# Designing an antibody against a TrmB domain protein

The target was the transcription regulator TrmB N-terminal domain-containing protein from Halalkalicoccus.

Target sequence: MNSQQPIANQSEATVEPVPPSLDSSTSKLVYVYLSSSESATIDELHAALDVEKLTLYPILNTLMTANLVTQSEGRYSCQNHSICEMGS

Starting antibody Fv, numbered sequentially along each chain: VH: QVQLLESGGGLVQPGGSLRLSCAASGFTFDLNFTSWVRQAPGKGLEWVSGIYSINGNTYYADSVKGRFTISRDNSKNTLYLQMNSLRAEDTAVYYCARHDFSFDSDSYSYYWGQGTLVTVSS VL: QSVLTQPPSASGTPGQRVTISCSGSSSNIGSDYVSWYQQLPGTAPKLLIYKNNNRPSGVPDRFSGSKSGTSASLAISGLQSEDEADYYCSAEGDSEPQEVFGGGTKLTVL

The two are predicted to dock like this:
Amino acid sequence: MNSQQPIANQSEATVEPVPPSLDSSTSKLVYVYLSSSESATIDELHAALDVEKLTLYPILNTLMTANLVTQSEGRYSCQNHSICEMGS
Amino acid sequence: QVQLLESGGGLVQPGGSLRLSCAASGFTFDLNFTSWVRQAPGKGLEWVSGIYSINGNTYYADSVKGRFTISRDNSKNTLYLQMNSLRAEDTAVYYCARHDFSFDSDSYSYYWGQGTLVTVSS
Amino acid sequence: QSVLTQPPSASGTPGQRVTISCSGSSSNIGSDYVSWYQQLPGTAPKLLIYKNNNRPSGVPDRFSGSKSGTSASLAISGLQSEDEADYYCSAEGDSEPQEVFGGGTKLTVL
């Protein structure tokens, strides 16, 4: 069957562990892309970042739970109160 | 080393209920999307339901919404499918299928159990 | 319906190259990766191709995948008798994490 390389454990030594969906290179790419764009659908994020949609959904959900991203009619955008410029 | 083992299939009358289990063992990777996929006799594959490990979000095919409920028991490493209001067209082998993913690597793995047969017949 | 379309059957003789097509739409194949599964008689499906053209460990390099627009193709070169199986393509839909399968292709090795 499929062989699997273990994912290296990443930890912050002085703080509580950050969820992988927020502290990963992929989650940073998603956030940066949305910061520079007015908005994006999951299809546009998939095409632009070459990231599987199955992986994108939990990243986007975590960003929304953290009030960094909002969604309207299938489009995701930065939810900026002071850090990220919202284009919606 | 990794294994998915379905159980709980059997013969049930239309309108009845059944709960399927999928026990996971040997997995060290905790980010996954795990699904139930069914195959009616002599027919193709049909996705039924799925759940994310990280947040517990659930999703259902239209054909089973309101009748089936997917859930997990993390303490037992077990996935469940509660099937209510069963119909003849729900007759199928039900597979547990697990997609492990990573936010930082291009590794990919996708695992299937061997299935459990559900027969809905009067 | 938005079901992926495959030919119901295909055949070849040992050593030949066979291709199996998979047709979808902009809402599935056009906007997501394509996977292929092999199902031997009486067994569970097994992943054969992921992310359009990648093989998991243990899958021979005579299996290859491709995608163009809203269509995908599985190619099997050097056909062997053990390749006799059902083959399914799949993709995710564009609104929720759910998988859409093709109807399957029964490959007969003559």
């Amino acid at each position: 069957m499929n062989s699997q390389q273990p994912i290296a454990n990443q930890s912050e030594a002085t703080v509580e562990p950050v969820p992988p969906s927020l502290d990963s290179s992929t989650s940073k790419l998603v956030y940066v892309y949305l910061s520079s764009s007015e908005s994006a659908t999951i299809d546009e994020l998939h095409a632009a970042l070459d990231v599987e949609k199955l992986t994108l959904y939990p990243i986007l959900n975590t960003l929304m739970t953290a009030n960094l991203v909002t969604q309207s009619e299938g489009r995701y955008s930065c939810q900026n109160h002071s850090i990220c410029e919202m284009g919606s | 080393q990794v294994q998915l083992l379905e159980s709980g299939g059997g013969l049930v009358q239309p309108g009845g209920s059944l709960r399927l289990s999928c026990a996971a063992s040997g997995f060290t990777f905790d980010l996954n999307f795990t699904s139930w996929v069914r195959q009616a006799p002599g027919k193709g594959l049909e996705w039924v339901s799925g759940i994310y490990s990280i947040n517990g979000n659930t999703y259902y095919a239209d054909s089973v919404k309101g009748r089936f409920t997917i859930s997990r028991d993390n303490s037992k490493n077990t996935l469940y499918l509660q099937m209510n209001s069963l119909r003849a067209e729900d007759t199928a082998v039900y597979y547990c299928a697990r997609h492990d993913f990573s936010f930082d690597s291009d590794s990919y793995s996708y695992y299937w159990g061997q299935g459990t047969l559900v027969t809905v017949s009067s | 319906q938005s079901v992926l379309t495959q030919p119901p059957s295909a055949s070849g003789t040992p050593g030949q190259r066979v291709t199996i097509s998979c047709s979808g739409s902009s809402s599935n194949i056009g906007s997501d990766y394509v996977s292929w599964y092999q199902q031997l008689p009486g067994t569970a499906p097994k992943l054969l191709i992921y992310k359009n053209n990648n093989r998991p460990s243990g899958v021979p390099d005579r299996f290859s995948g491709s995608k163009s627009g809203t269509s995908a193709s599985l190619a099997i070169s050097g056909l062997q008798s053990e390749d006799e199986a059902d083959y399914y393509c799949s993709a995710e839909g564009d609104s929720e994490p759910q998988e859409v399968f093709g109807g399957g292709t029964k490959l007969t090795v003559l």

All structures and outcomes here were computed by prediction, and none was confirmed by experiment.

## 1. Heavy-chain D104S

Heavy-chain Asp104, in CDR-H3, rested against target Ser24 and hydrogen-bonded to the backbone and side chain of target Ser25. The swap to serine was predicted to be deleterious, so the starting design remained the baseline. The variant could not be placed reliably on the target, leaving the cause uncertain.

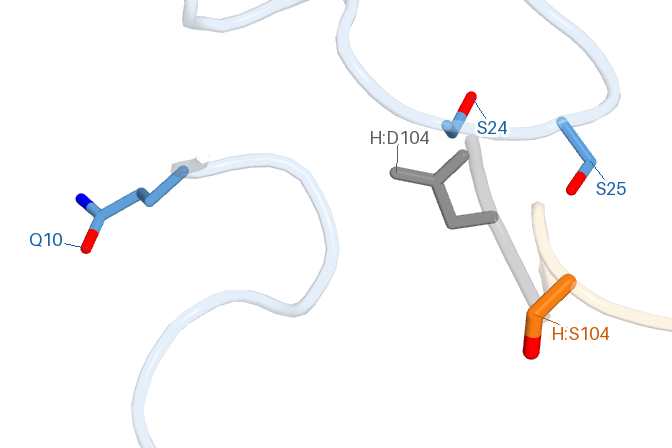
Heavy-chain D104S, with the old side chain in gray, the new one in orange, and target Gln10, Ser24 and Ser25 in blue. Here and below, any dashes link polar atoms that lie close in one sampled model; the discussion ignores those that don't recur across predictions.

## 2. Heavy-chain D104L

The same aspartate, beside target Ser24 and Ser25, became leucine, which is similarly branched but nonpolar. This variant was predicted to bind far worse than the baseline and was dropped. No dependable arrangement of the complex emerged, although an aliphatic side chain may have been a poor match for these serines.

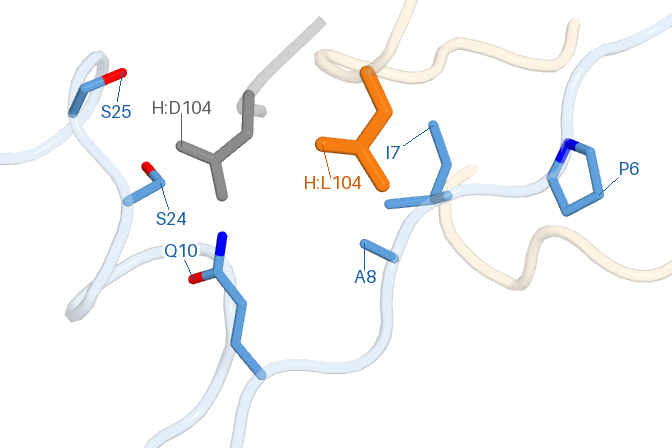
Heavy-chain D104L laid onto the baseline's pose, with target residues including Ser24 and Ser25.

## 3. Heavy-chain D104E

Glutamate kept the charge of heavy-chain Asp104, the partner of target Ser24 and Ser25, while adding a methylene group. The swap was predicted to diminish binding sharply and was not kept. Its contacts could not be assigned with confidence, but the result suggested that negative charge alone did not satisfy this position.

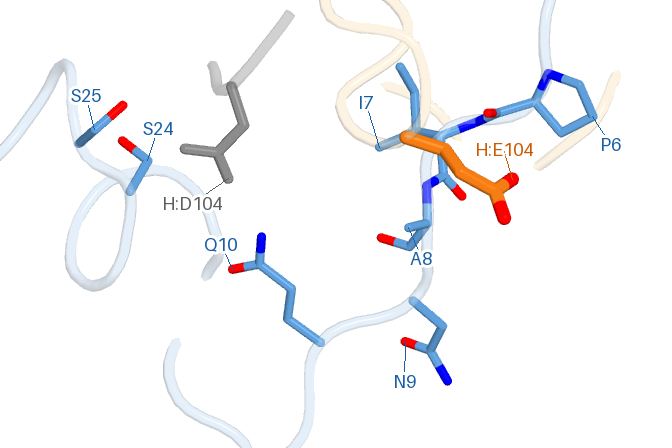
Heavy-chain D104E laid onto the baseline's pose, with target Pro6 through Gln10, Ser24 and Ser25.

## 4. Light-chain P97Y

Light-chain Pro97, in CDR-L3, lay against target Tyr57 and was replaced by tyrosine. The prediction was strongly deleterious, and proline stayed. The modelled complex was too uncertain to interpret. Proline restricts the backbone and stacks well on aromatic rings, so the swap may have cost both loop shape and fit.

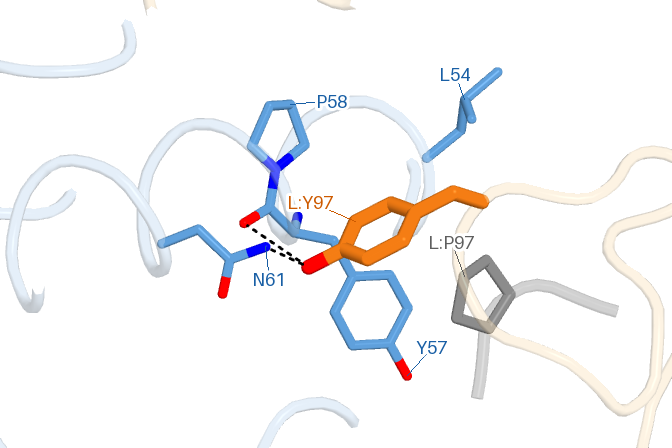
Light-chain P97Y with target Leu54, Tyr57, Pro58 and Asn61.

## 5. Heavy-chain Y108G

Heavy-chain Tyr108, in CDR-H3, contacted target Glu52, and a swap to glycine removed its side chain entirely. This was predicted to boost binding, and the variant became the baseline. Gly108 made no consistent contact with the target, so the contacts did not explain the gain. The ring may have crowded Glu52, or glycine may have let the loop settle more comfortably.

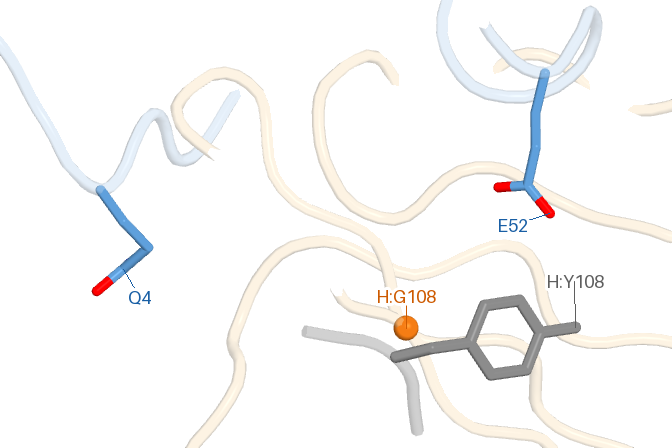
Heavy-chain Y108G with target Gln4 and Glu52.

## 6. Heavy-chain D106N

Heavy-chain Asp106, also in CDR-H3, had no persistent partner on the target. Its replacement by asparagine was predicted to be beneficial and was carried forward with Y108G. Asn106 only grazed target Asp50, while light-chain Tyr33 lost its packing against that residue. Because asparagine keeps the shape of aspartate without the charge, it plausibly eased repulsion from target Asp50 and Glu52, a force that needs no direct contact.

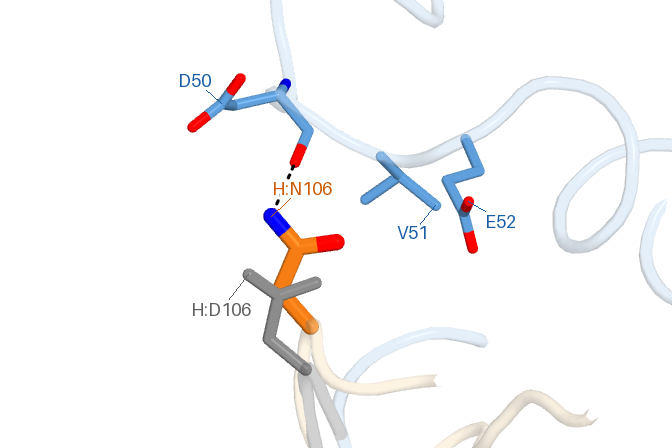
Heavy-chain D106N with target Asp50, Val51 and Glu52.

## 7. Heavy-chain F33I

Heavy-chain Phe33, in CDR-H1, pressed against target Leu54 and was changed to isoleucine. The variant was predicted to bind much worse, leaving the baseline unchanged. It yielded no trustworthy binding geometry. A smaller, beta-branched side chain may have covered the leucine less well than a flat ring.

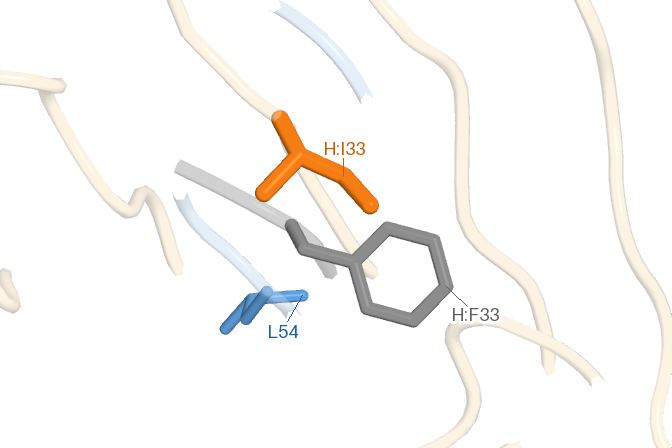
Heavy-chain F33I with target Leu54.

## 8. Light-chain D32L

Light-chain Asp32, in CDR-L1, sat against target Lys53. Leucine here was predicted to be highly deleterious and was discarded. Leu32 still touched Lys53, but light-chain Ser31 lost its backbone hydrogen bond to that lysine, along with its packing and hydrogen bond to target Asp43. The backbones of light-chain Gly93 and Asp94 bonded to Lys53 instead. A bulky nonpolar group seemed to have disturbed this polar network.

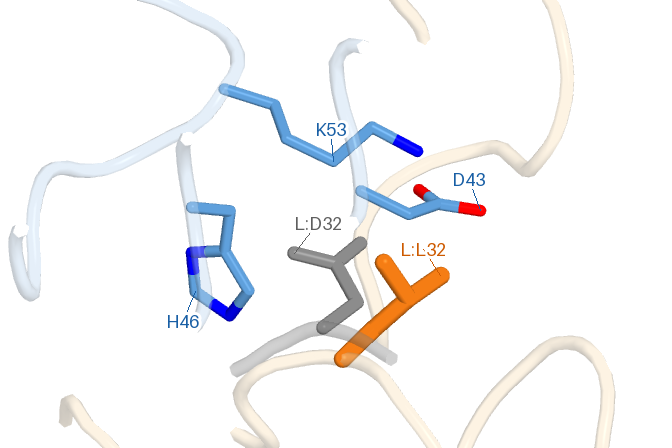
Light-chain D32L with target Asp43, His46 and Lys53.

## 9. Light-chain P97I

Light-chain Pro97, the CDR-L3 neighbor of target Tyr57, was next exchanged for isoleucine. Predicted binding diminished greatly, and the swap was set aside. No reliable complex was available to show why. Since aromatic and aliphatic replacements both fared poorly, proline's compact, constrained ring probably mattered more than hydrophobicity.

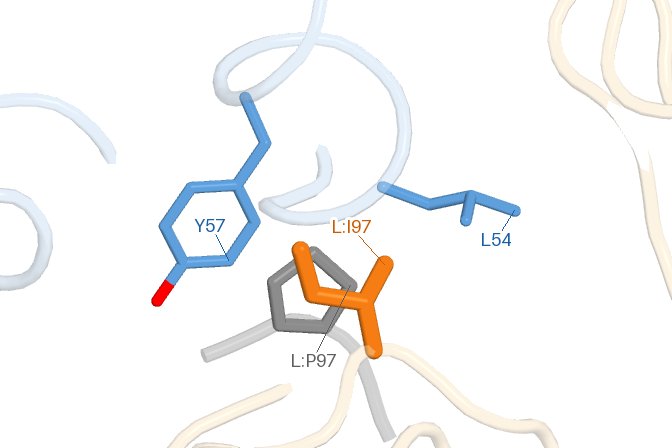
Light-chain P97I with target Leu54 and Tyr57.

## 10. Heavy-chain I54W

Heavy-chain Ile54, in CDR-H2, only brushed target Pro58 before being enlarged to tryptophan. The variant was predicted to bind worse and was not adopted.

Trp54 lay against target Pro58 and Asn61. The backbone of heavy-chain Asp104 gained a hydrogen bond to target Ser25, and light-chain Tyr33 regained its packing on target Asp50. However, heavy-chain Tyr52 lost contact with target Tyr57, and light-chain Ser31 lost its hydrogen bond to target Asp43. The large ring may have shifted the interface at a cost that its added contacts did not repay.

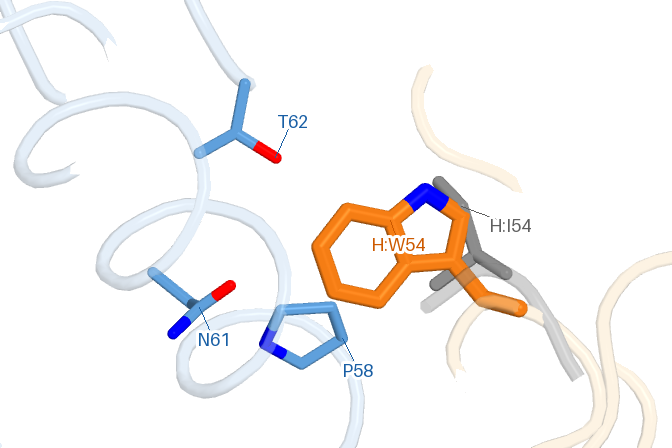
Heavy-chain I54W with target Pro58, Asn61 and Thr62.

## 11. Light-chain D32S

Light-chain Asp32, still against target Lys53, was this time shortened to serine. The variant was predicted to bind better and became the baseline, retaining heavy-chain Y108G and D106N.

Ser32 made only glancing contact with target His46 and Lys53. Light-chain Tyr33 recovered its packing against target Asp50, and the backbone of light-chain Gly93 bonded to Lys53. Light-chain Ser31 lost its hydrogen bond to target Asp43 but, unlike in the leucine variant, kept its other contacts. A small polar residue probably left its neighbors room to engage the target.

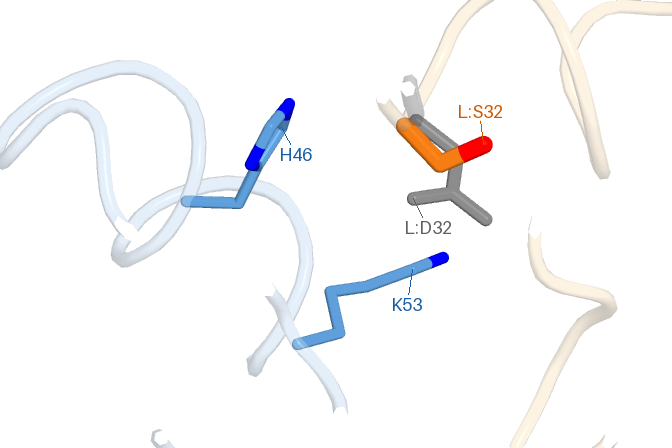
Light-chain D32S with target His46 and Lys53.

## 12. Heavy-chain F33I

Heavy-chain Phe33, which covered target Leu54, was again swapped for isoleucine, now on the updated baseline. The change was predicted to be strongly deleterious, and phenylalanine was retained. This time Ile33 was seen touching Leu54, and heavy-chain Phe101 also reached that leucine. The contacts alone did not explain the loss, which may have reflected a poorer fit without the ring.

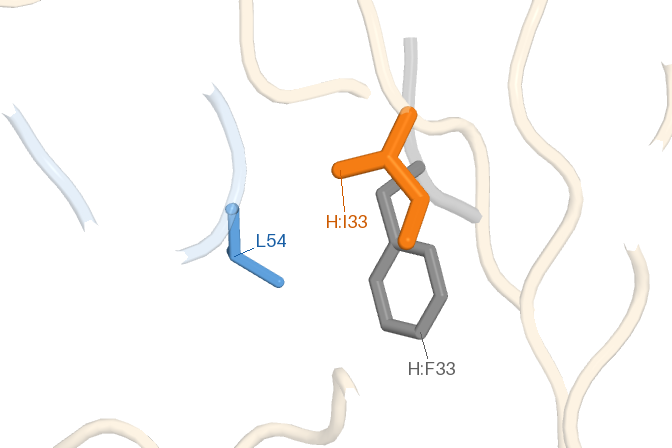
Heavy-chain F33I shown beside target Leu54.

## 13. Heavy-chain H99F

In the baseline, heavy-chain His99 of CDR-H3 hydrogen-bonded to target Glu52 and leaned on target Leu54. Phenylalanine in its place was predicted to be neutral and was not carried forward. Phe99 touched both residues without the hydrogen bond, and light-chain Lys51 lost contact with Glu52. Added ring packing may have offset those losses.

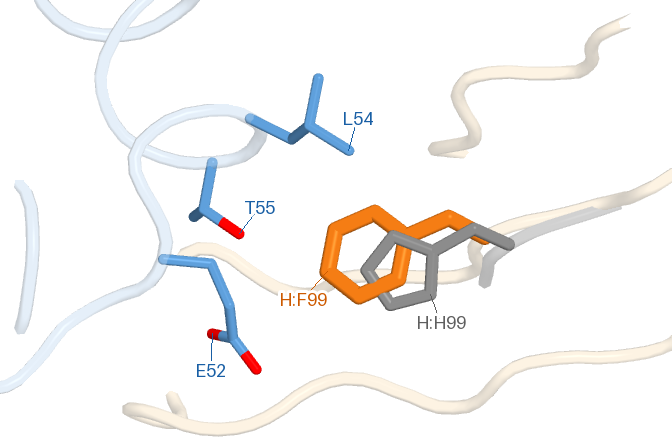
Heavy-chain H99F with target Glu52, Leu54 and Thr55.

## 14. Heavy-chain H99Y

Heavy-chain His99, with its contacts to target Glu52 and Leu54, was then changed to tyrosine. Predicted binding was about the same, so histidine stayed. Tyr99 packed against both residues and hydrogen-bonded to target Thr55. Meanwhile, Glu52 lost its contact with light-chain Lys51 and ended up near the like charge of light-chain Glu92. Gains and losses apparently balanced, and a ring against Leu54 was common to every residue tried here.

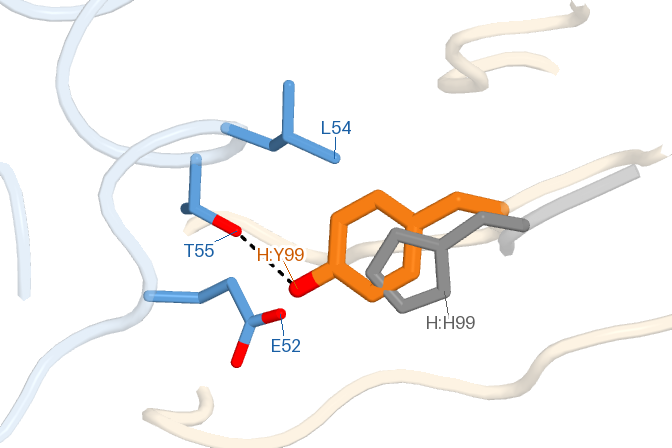
Heavy-chain H99Y with target Glu52, Leu54 and Thr55.

## 15. Heavy-chain Y52W

Heavy-chain Tyr52, in CDR-H2, nestled against target Leu54 and Pro58 and hydrogen-bonded to the Leu54 backbone. A swap to tryptophan was predicted to diminish binding severely and was rejected. The variant's placement was uncertain. Tryptophan is bulkier and lacks the hydroxyl, so it probably could not reproduce tyrosine's combination of packing and bonding.

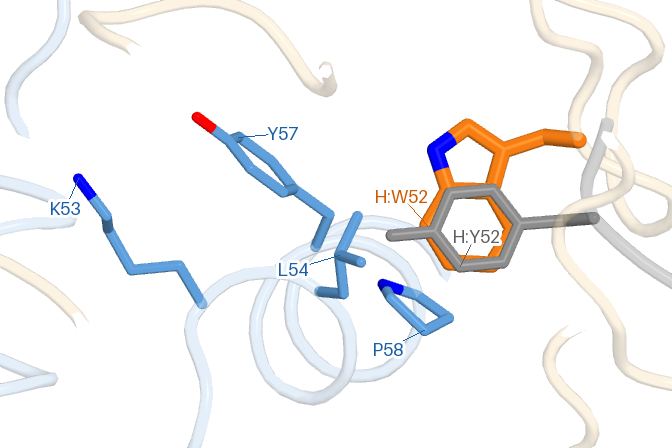
Heavy-chain Y52W with target Lys53, Leu54, Tyr57 and Pro58.

## 16. Heavy-chain F33V

Valine replaced heavy-chain Phe33, the CDR-H1 ring on target Leu54. This variant was predicted to bind far worse, and the baseline stood. No well-defined complex emerged. Together with the isoleucine results, this suggested that smaller, branched hydrophobic residues could not stand in for the broad aromatic face.

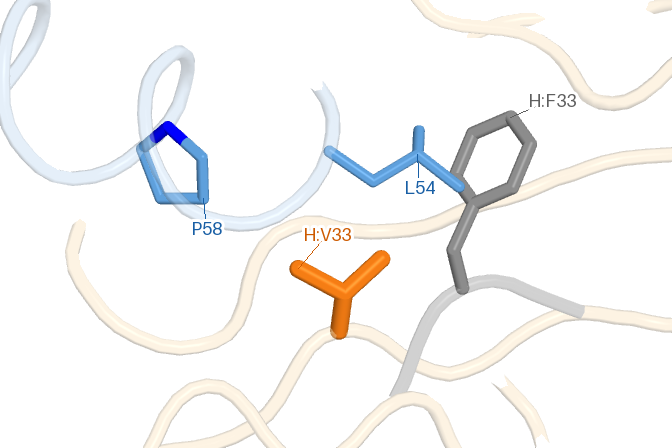
Heavy-chain F33V with target Leu54 and Pro58.

## 17. Heavy-chain D104W

Heavy-chain Asp104, which now touched target Ser24 and hydrogen-bonded to the backbone of target Ser25, became tryptophan. The swap was predicted to be neutral, and aspartate was kept. Trp104 still lay against Ser24 and used its own backbone to bond to Ser25. Its broad ring may have compensated in a way that serine, leucine and glutamate could not, although those were tried on a different baseline.

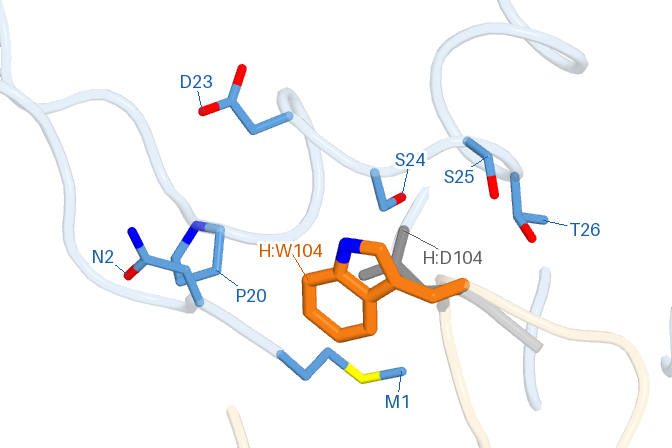
Heavy-chain D104W with target residues including Pro20, Asp23, Ser24, Ser25 and Thr26.

## The final design and what the target favored

The best design was variant 11, combining heavy-chain Y108G and D106N with light-chain D32S. It was predicted to bind far better than the starting antibody, and its interface was modelled with confidence.

Final sequence: VH: QVQLLESGGGLVQPGGSLRLSCAASGFTFDLNFTSWVRQAPGKGLEWVSGIYSINGNTYYADSVKGRFTISRDNSKNTLYLQMNSLRAEDTAVYYCARHDFSFDSNSGSYYWGQGTLVTVSS VL: QSVLTQPPSASGTPGQRVTISCSGSSSNIGSSYVSWYQQLPGTAPKLLIYKNNNRPSGVPDRFSGSKSGTSASLAISGLQSEDEADYYCSAEGDSEPQEVFGGGTKLTVL

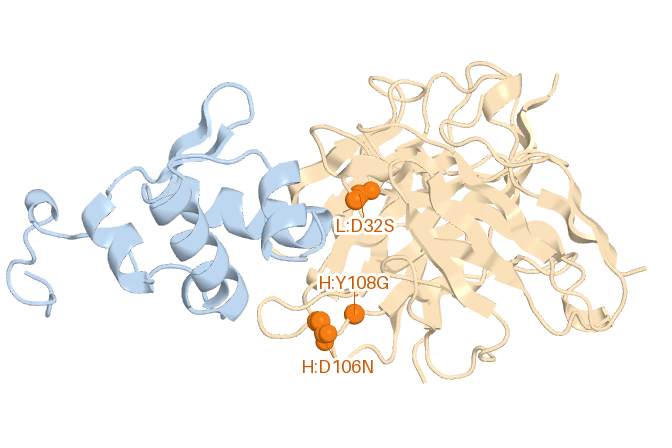
The whole final complex, with the target in pale blue, the binder in pale orange and the changed side chains as orange spheres.

The predictions favored an aromatic cluster over the helical stretch of target Leu54, Thr55, Pro58 and Ile59. Heavy-chain Phe33 and Tyr52 tolerated none of the swaps tried, whereas heavy-chain position 99 accepted histidine, phenylalanine or tyrosine. Heavy-chain Phe101 and Phe103 completed the cluster but were never varied. Beside it, light-chain position 97 preferred proline against target Tyr57.

Around target Asp50, Glu52 and Lys53, the predictions favored less bulk or less negative charge: glycine at heavy-chain 108, asparagine at heavy-chain 106 and serine at light-chain 32. These residues hardly touched the target, leaving the hydrogen bonding to others, including heavy-chain Tyr110 and light-chain Ser31, Tyr33, Glu92 and Gly93. Next to target Ser24 and Ser25, heavy-chain position 104 did about equally well with aspartate or tryptophan.

The predictions argued against serine, leucine or glutamate at heavy-chain 104, branched aliphatic residues at heavy-chain 33, tryptophan at heavy-chain 52 or 54, leucine at light-chain 32, and tyrosine or isoleucine at light-chain 97. Overall, they favored preserving the aromatic core while trimming bulk and acidic charge around it.